Antibody Fv substitutions against a putative aspartyl protease from Bacteroidota

The target was a putative aspartyl protease from Bacteroidota: MKITLVPIQTLNIENDGFHLMTKGLINGIEASFLIDTGASRTVFDQTVIRKFINDQEFEENEKLSTGLGTNSMPSQVAHIDYITLGELTITDYTAIVIDLTHVHQSYQQLNLPDINCVLGGDILKKYKAVINYKTKSMKLYY

The starting Fv, numbered sequentially along each chain: VH: QVQLQESGPGLVKPSETLSLTCTVSGFSVSDYANHWVRQAPGKGLEWLGVITGSGDTKYNTPFTSRLTISVDTSKNQFSLKLSSVTAADTAVYYCAREGPGDKAHWGQGTLVTVSS VL: EIVLTQSPDFQSVTPKEKVTITCRASQSVKKLLHWYQQKPDQSPKLLIKHASKSLSGIPSRFSGSGSGTDFTLTINSLEAEDAATYYCQQIYNRTYTFGQGTKLEIK

All structures and changes in binding described here were predicted, and none was measured.

1. Heavy-chain Tyr32 to His changed a CDR-H1 residue that rested against target Ile29. This was expected to reduce affinity relative to the starting design, which remained the reference (the best design so far). The mutant could not be placed reliably on the target. A smaller, more polar ring may have covered the isoleucine less well in this background.

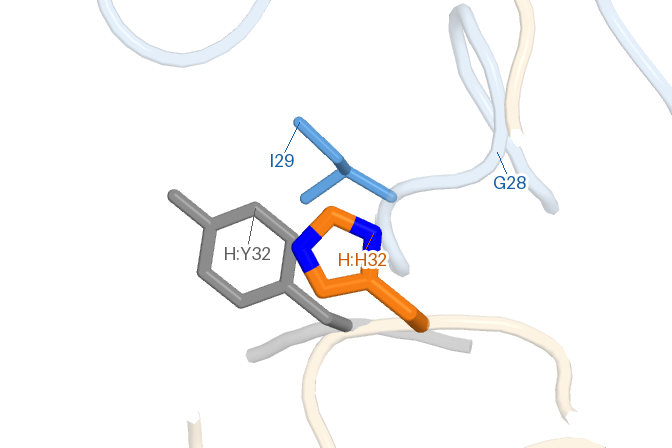
Heavy-chain Tyr32 to His beside target Gly28 and Ile29, with the old side chain in gray, the new one in orange and target residues in blue. The close-ups each come from a single predicted structure, whose polar contacts are dashed; the description keeps to bonds found in a majority of the models.

2. Light-chain Lys30 to Gly, Lys31 to Asn and Ile91 to Leu came together. In CDR-L1, Lys30 had grazed target Thr91 and Lys31 had no lasting contact, while Ile91 in CDR-L3 lay against target Tyr82. The combination was inferior by the score and was dropped. With the binding mode uncertain, no single substitution could be blamed.

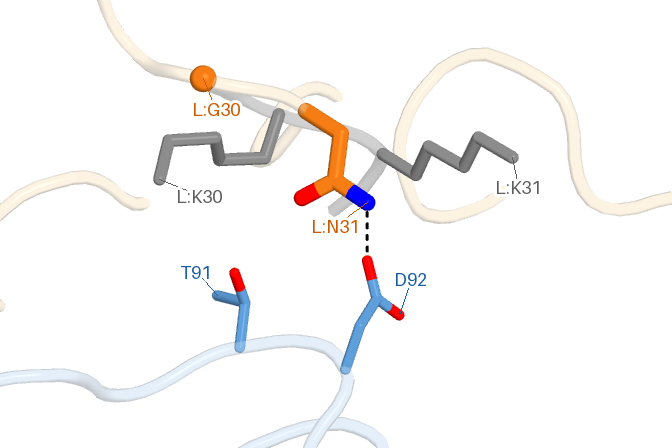
Light-chain Lys30 to Gly and Lys31 to Asn, with target Thr91 and Asp92.

3. Light-chain Ile91 to Pro altered only the CDR-L3 residue against target Tyr82. It was expected to hurt, so Ile91 stayed. No dependable complex emerged, but proline restricts the backbone and lacks an amide hydrogen, so it may have distorted the loop as well as removing the isoleucine's packing.

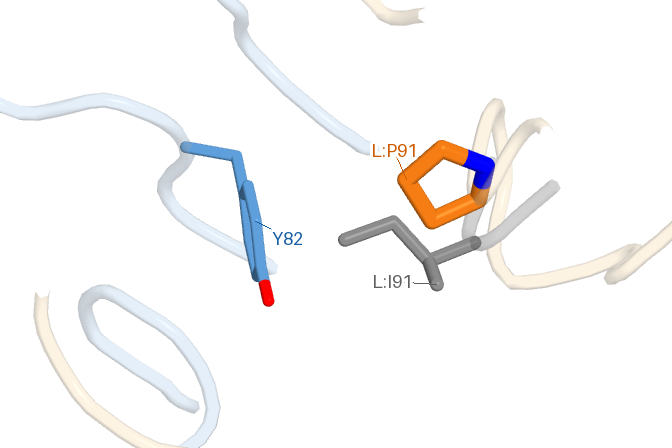
Light-chain Ile91 to Pro beside target Tyr82.

4. Light-chain Arg94 to Asp reversed the charge of a CDR-L3 residue touching target Thr84. Affinity was expected to fall, and the reference stood. The mutant's placement was unclear, although repulsion between the new carboxylate and nearby target Glu87 was a plausible cause.

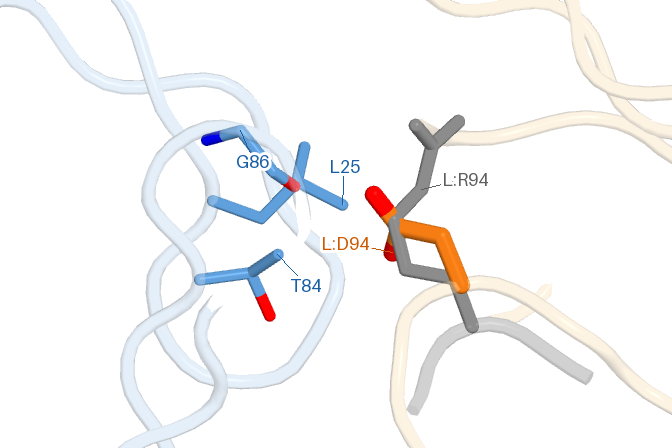
Light-chain Arg94 to Asp, with target Leu25, Thr84 and Gly86.

5. Heavy-chain Asp31 to Arg was paired with heavy-chain Thr52 to Asn. Asp31 in CDR-H1 had brushed target Ile29, Glu30 and Lys51, and Thr52 in CDR-H2 had leaned on target Leu25. The pair was expected to hurt and was discarded. Its contacts could not be trusted. Losing threonine's methyl beside the leucine or bringing arginine near the lysine could each have contributed.

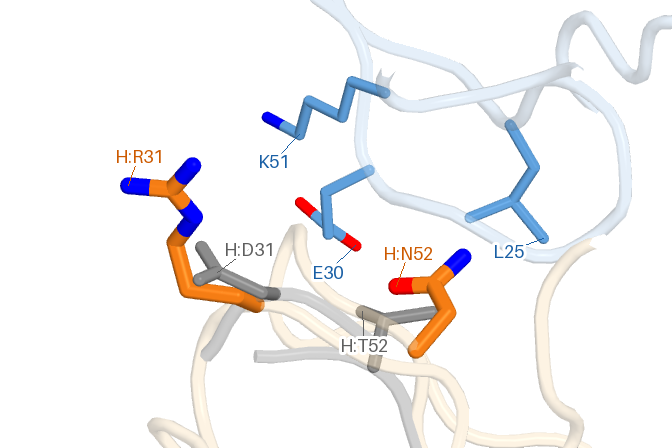
Heavy-chain Asp31 to Arg and Thr52 to Asn, laid onto the reference pose, with target Leu25, Glu30 and Lys51.

6. Heavy-chain Glu98 to Val replaced a CDR-H3 residue that sat against target Gly28 and hydrogen-bonded to target Tyr82. By the score it was inferior, and Glu98 was retained. No clear binding mode was found. Valine's side chain cannot accept a hydrogen bond, which probably cost the link to the tyrosine.

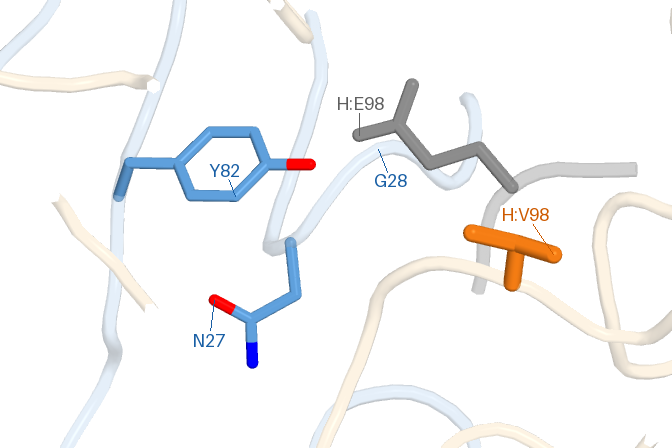
Heavy-chain Glu98 to Val, with target Asn27, Gly28 and Tyr82.

7. Light-chain His50 to Phe changed a CDR-L2 residue in contact with target Asp81. This substitution was expected to enhance affinity, and the mutant became the reference. Phe50 kept that contact and also reached target Tyr82, while light-chain Asn93 gained a backbone hydrogen bond to target Thr89. The larger, less polar ring probably made a better neighbor for the tyrosine.

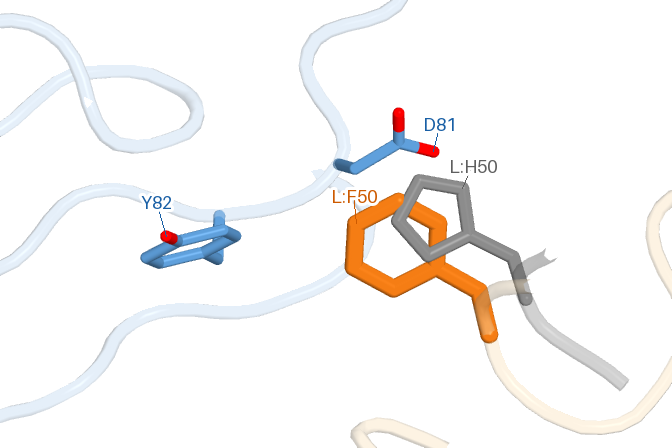
Light-chain His50 to Phe beside target Asp81 and Tyr82.

8. Heavy-chain Tyr32 to His, at the contact with target Ile29, was tried again with light-chain Phe50 present. It was expected to hurt and was not kept. As in mutant 1, the complex was poorly defined, suggesting that Phe50 did not compensate for losing the tyrosine.

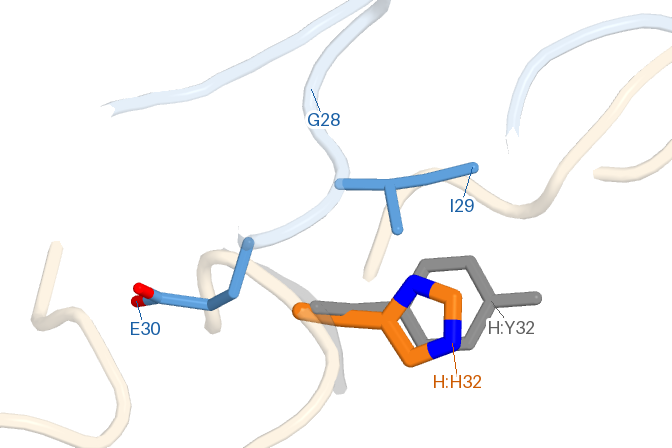
Heavy-chain Tyr32 to His, with target Gly28, Ile29 and Glu30.

9. Light-chain Arg94 to Thr put a short, neutral side chain where arginine had met target Thr84. Predicted affinity was about unchanged, and the reference kept Arg94. Threonine still touched Thr84. Together with mutant 4, this suggested that the position could do without a positive charge but tolerated a negative one poorly.

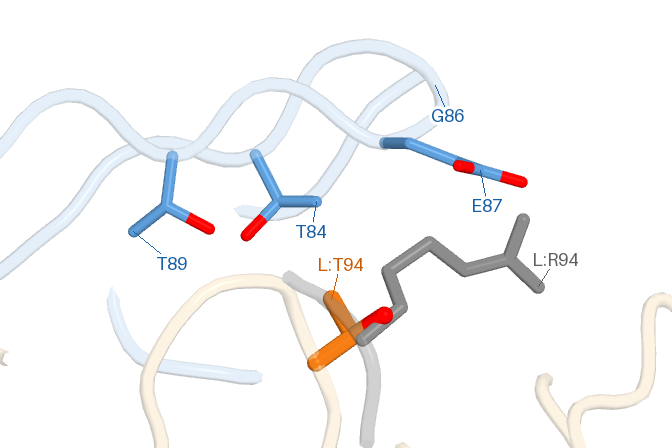
Light-chain Arg94 to Thr, with target Thr84, Gly86, Glu87 and Thr89.

10. Heavy-chain Tyr32 to His was combined with light-chain Tyr96 to Leu. The former tyrosine had covered target Ile29, and the latter, in CDR-L3, had only skimmed target Leu25. Superior by the score, this mutant became the reference. His32 maintained the Ile29 contact, Leu96 made no persistent contact, and light-chain Arg94 gained a salt bridge to target Glu87. Only Leu96 distinguished this from mutant 8, so it made the difference when His32 was present, perhaps by letting CDR-L3 settle differently.

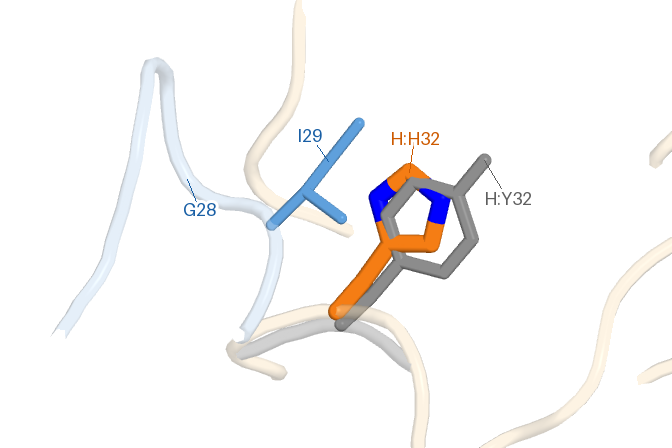
Heavy-chain Tyr32 to His beside target Gly28 and Ile29.

11. Light-chain Phe50 to Arg replaced the ring lying against target Asp81 and Tyr82. It was expected to reduce affinity sharply and was rejected. No credible placement emerged, despite the possibility of pairing with the aspartate. A compact ring seemed to suit this spot better than a long, charged side chain.

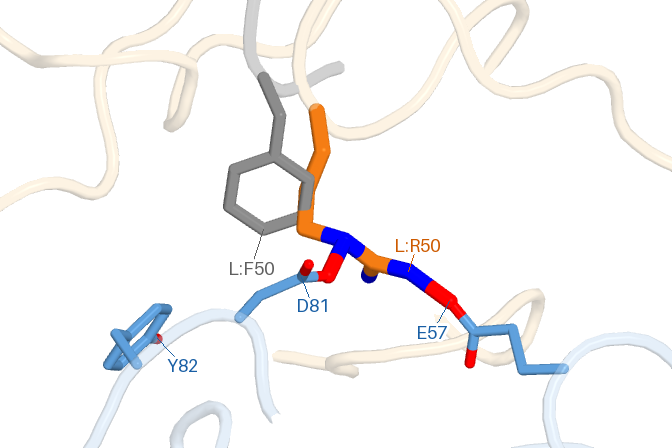
Light-chain Phe50 to Arg, with target Glu57, Asp81 and Tyr82.

12. Heavy-chain Gly53 to Tyr accompanied light-chain Leu32 to Tyr. Gly53 in CDR-H2 had made a backbone hydrogen bond to target Glu30, and Leu32 in CDR-L1 had nestled against target Tyr82 and Thr91. The mutant was far inferior by the score and was set aside. Its geometry was unresolved, and either bulky tyrosine could have crowded the interface.

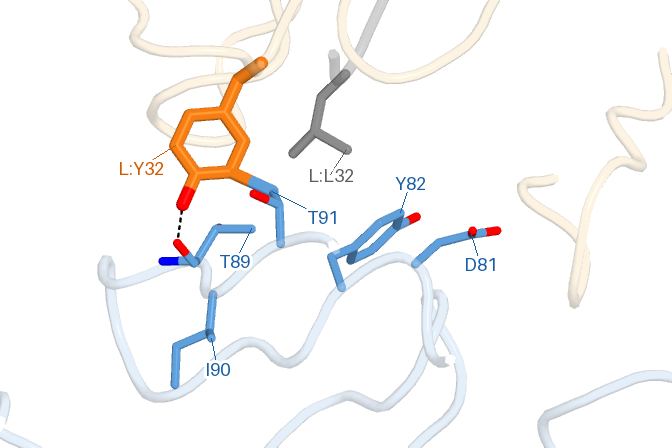
Light-chain Leu32 to Tyr, with target Asp81, Tyr82, Thr89, Ile90 and Thr91.

13. Light-chain Phe50 to Tyr added a hydroxyl to the ring touching target Asp81 and Tyr82. This was expected to hurt badly, so Phe50 stayed. No reliable contacts were available to explain so large an effect. Since His and Phe both fitted while Arg and Tyr fared poorly, room for a longer side chain may have been limited.

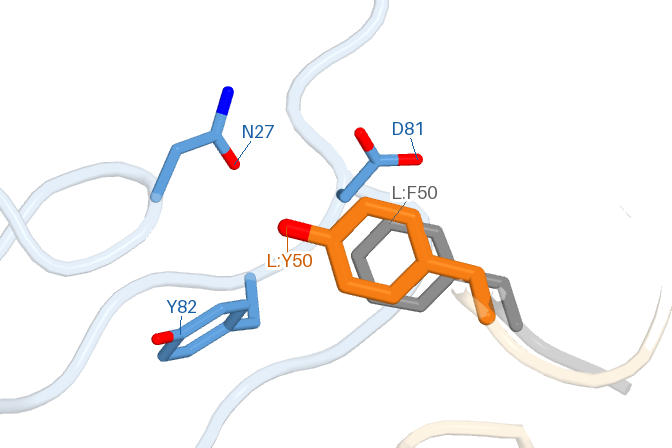
Light-chain Phe50 to Tyr, with target Asn27, Asp81 and Tyr82.

14. Heavy-chain Glu98 to Ser shortened the residue that touched target Gly28 and Tyr82 and hydrogen-bonded to the latter. A large loss of affinity was expected, and the reference held. The bound arrangement was uncertain. Serine can form hydrogen bonds but, like valine, probably lacked glutamate's reach, and neither preserved its charge.

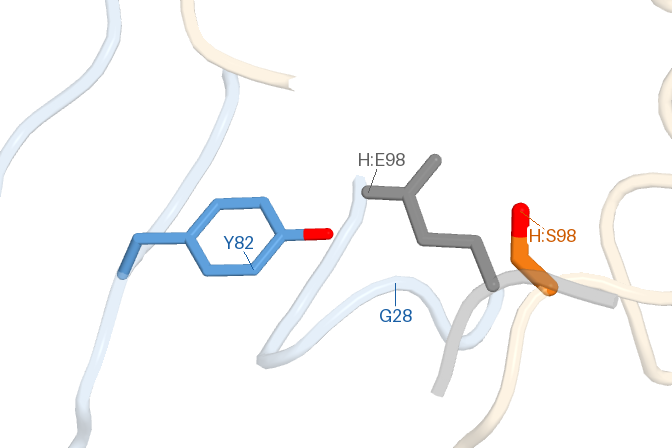
Heavy-chain Glu98 to Ser beside target Gly28 and Tyr82.

15. Heavy-chain Gly53 to Ser came with light-chain Leu32 to Phe and Ile91 to Ala. Gly53 had made its backbone bond to target Glu30, Leu32 had touched target Tyr82 and Thr91, and Ile91 had also met Tyr82. The set was expected to hurt greatly and was dropped. No trustworthy complex resulted. Enlarging one of Tyr82's partners while shrinking another may have spoiled the fit, though the glycine substitution could also have mattered.

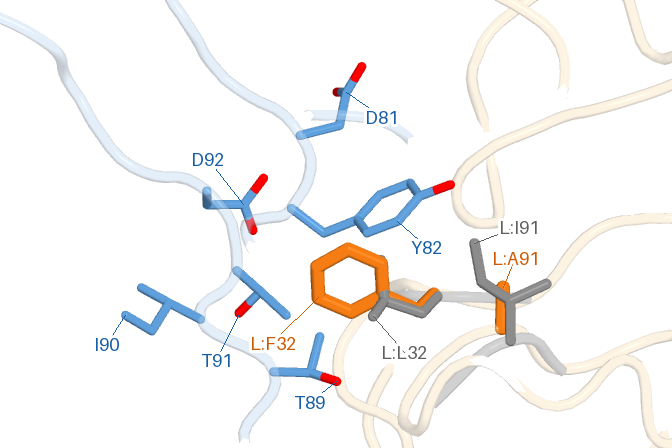
Light-chain Leu32 to Phe and Ile91 to Ala, laid onto the reference pose, with target Asp81, Tyr82 and Thr89 through Asp92.

16. Heavy-chain Lys103 to Phe changed a CDR-H3 residue with no consistent target contact. It was expected to help and was carried into the reference. Phe103 also stayed clear of the target, but heavy-chain Pro100 traded its contact with target Asn27 for target Ile53 and Asn54, and heavy-chain Gly101 formed a backbone-to-backbone hydrogen bond with Asn27. The benefit therefore appeared indirect, possibly through a repositioned CDR-H3.

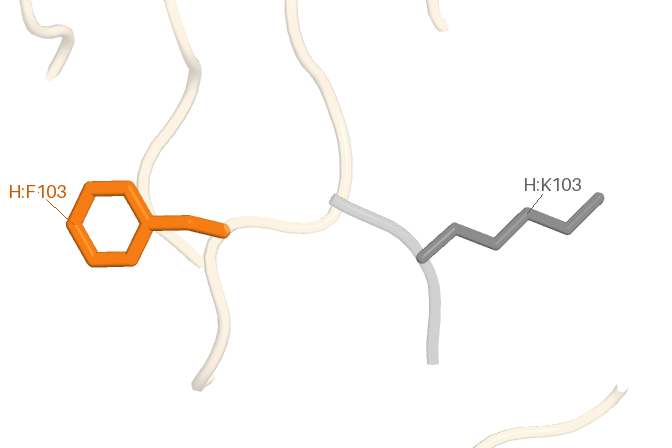
Heavy-chain Lys103 to Phe, with the old binder laid onto the new pose and no target residue close enough to draw.

17. Light-chain Phe50 to His, Tyr92 to Phe and Thr95 to Arg were made together. Phe50 had touched target Asp81 and Tyr82. In CDR-L3, Tyr92 had contacted target Thr89 and Thr91, with a backbone hydrogen bond to Thr89, while Thr95 had no stable target partner. The combination was expected to enhance affinity and became the reference. His50 touched only Asp81, and Phe92 kept the backbone bond and the Thr91 contact. Arg95 took over the salt bridge to target Glu87 from light-chain Arg94. In the heavy chain, Ala33 gained packing against target Leu25 and Lys58 against Glu87, while Thr52 lost a hydrogen bond to target Glu30. The new charge pair may have outweighed giving up Phe50, but none of the substitutions was tested alone in this background.

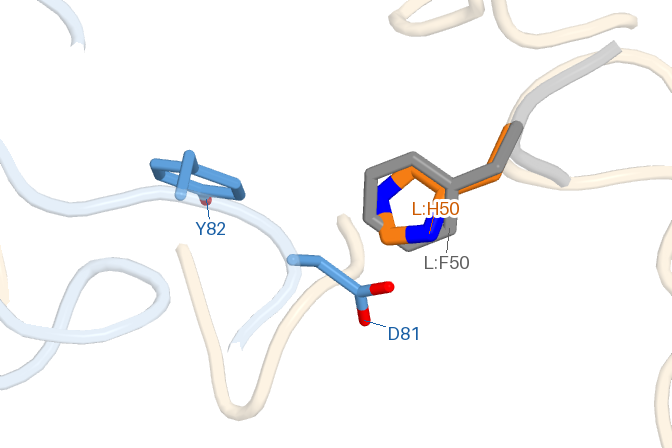
Light-chain Phe50 to His beside target Asp81 and Tyr82.

Mutant 17 was the best overall and far superior to the start by the score, with a confidently predicted interface. It carried heavy-chain Tyr32 to His and Lys103 to Phe, plus light-chain Tyr92 to Phe, Thr95 to Arg and Tyr96 to Leu. Light-chain position 50 had returned to its original His.

Its sequence: VH: QVQLQESGPGLVKPSETLSLTCTVSGFSVSDHANHWVRQAPGKGLEWLGVITGSGDTKYNTPFTSRLTISVDTSKNQFSLKLSSVTAADTAVYYCAREGPGDFAHWGQGTLVTVSS VL: EIVLTQSPDFQSVTPKEKVTITCRASQSVKKLLHWYQQKPDQSPKLLIKHASKSLSGIPSRFSGSGSGTDFTLTINSLEAEDAATYYCQQIFNRRLTFGQGTKLEIK

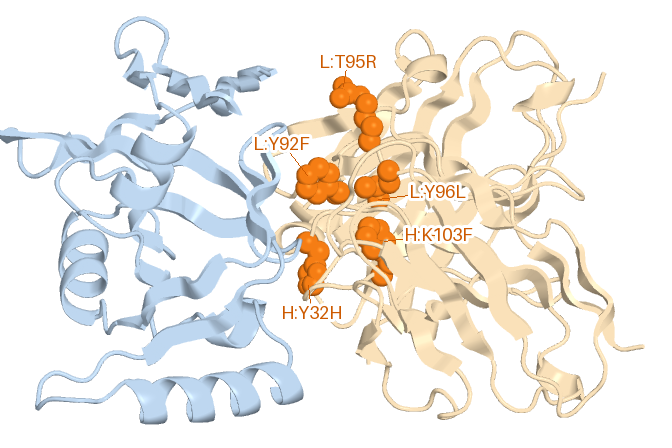
The whole final complex, with the target in pale blue, the binder in pale orange and side chains that differ from the start as orange spheres.

The predictions favored a binder that surrounded target Tyr82, a strand residue, with medium-sized aliphatic side chains at light-chain 32 and 91 and a hydrogen-bonding glutamate at heavy-chain 98. Beside target Asp81, light-chain 50 suited a compact ring, His or Phe. Target Leu25 was covered by small heavy-chain residues, Ala33 and Thr52, and target Ile29 by heavy-chain Pro100 and a ring at heavy-chain 32, where His was favored only alongside light-chain Leu96. Backbone hydrogen bonds to target Asn27, Gly28, Glu30 and Thr89 also held the loops, and heavy-chain Phe103 seemed to help from outside the interface.

The target's acidic residues were met by positive charges: heavy-chain Lys58 and light-chain Arg95 at Glu87, light-chain Lys49 and Lys53 at Glu57, and the same Lys53 at Asp81. The lysines' importance was not tested. The predictions argued against shortening heavy-chain Glu98 and, in the light chain, against Arg or Tyr at 50, Pro at 91 and Asp at 94. They also disfavored replacing heavy-chain Gly53 or putting an aromatic ring at light-chain 32, though less certainly, because those changes were only ever made together.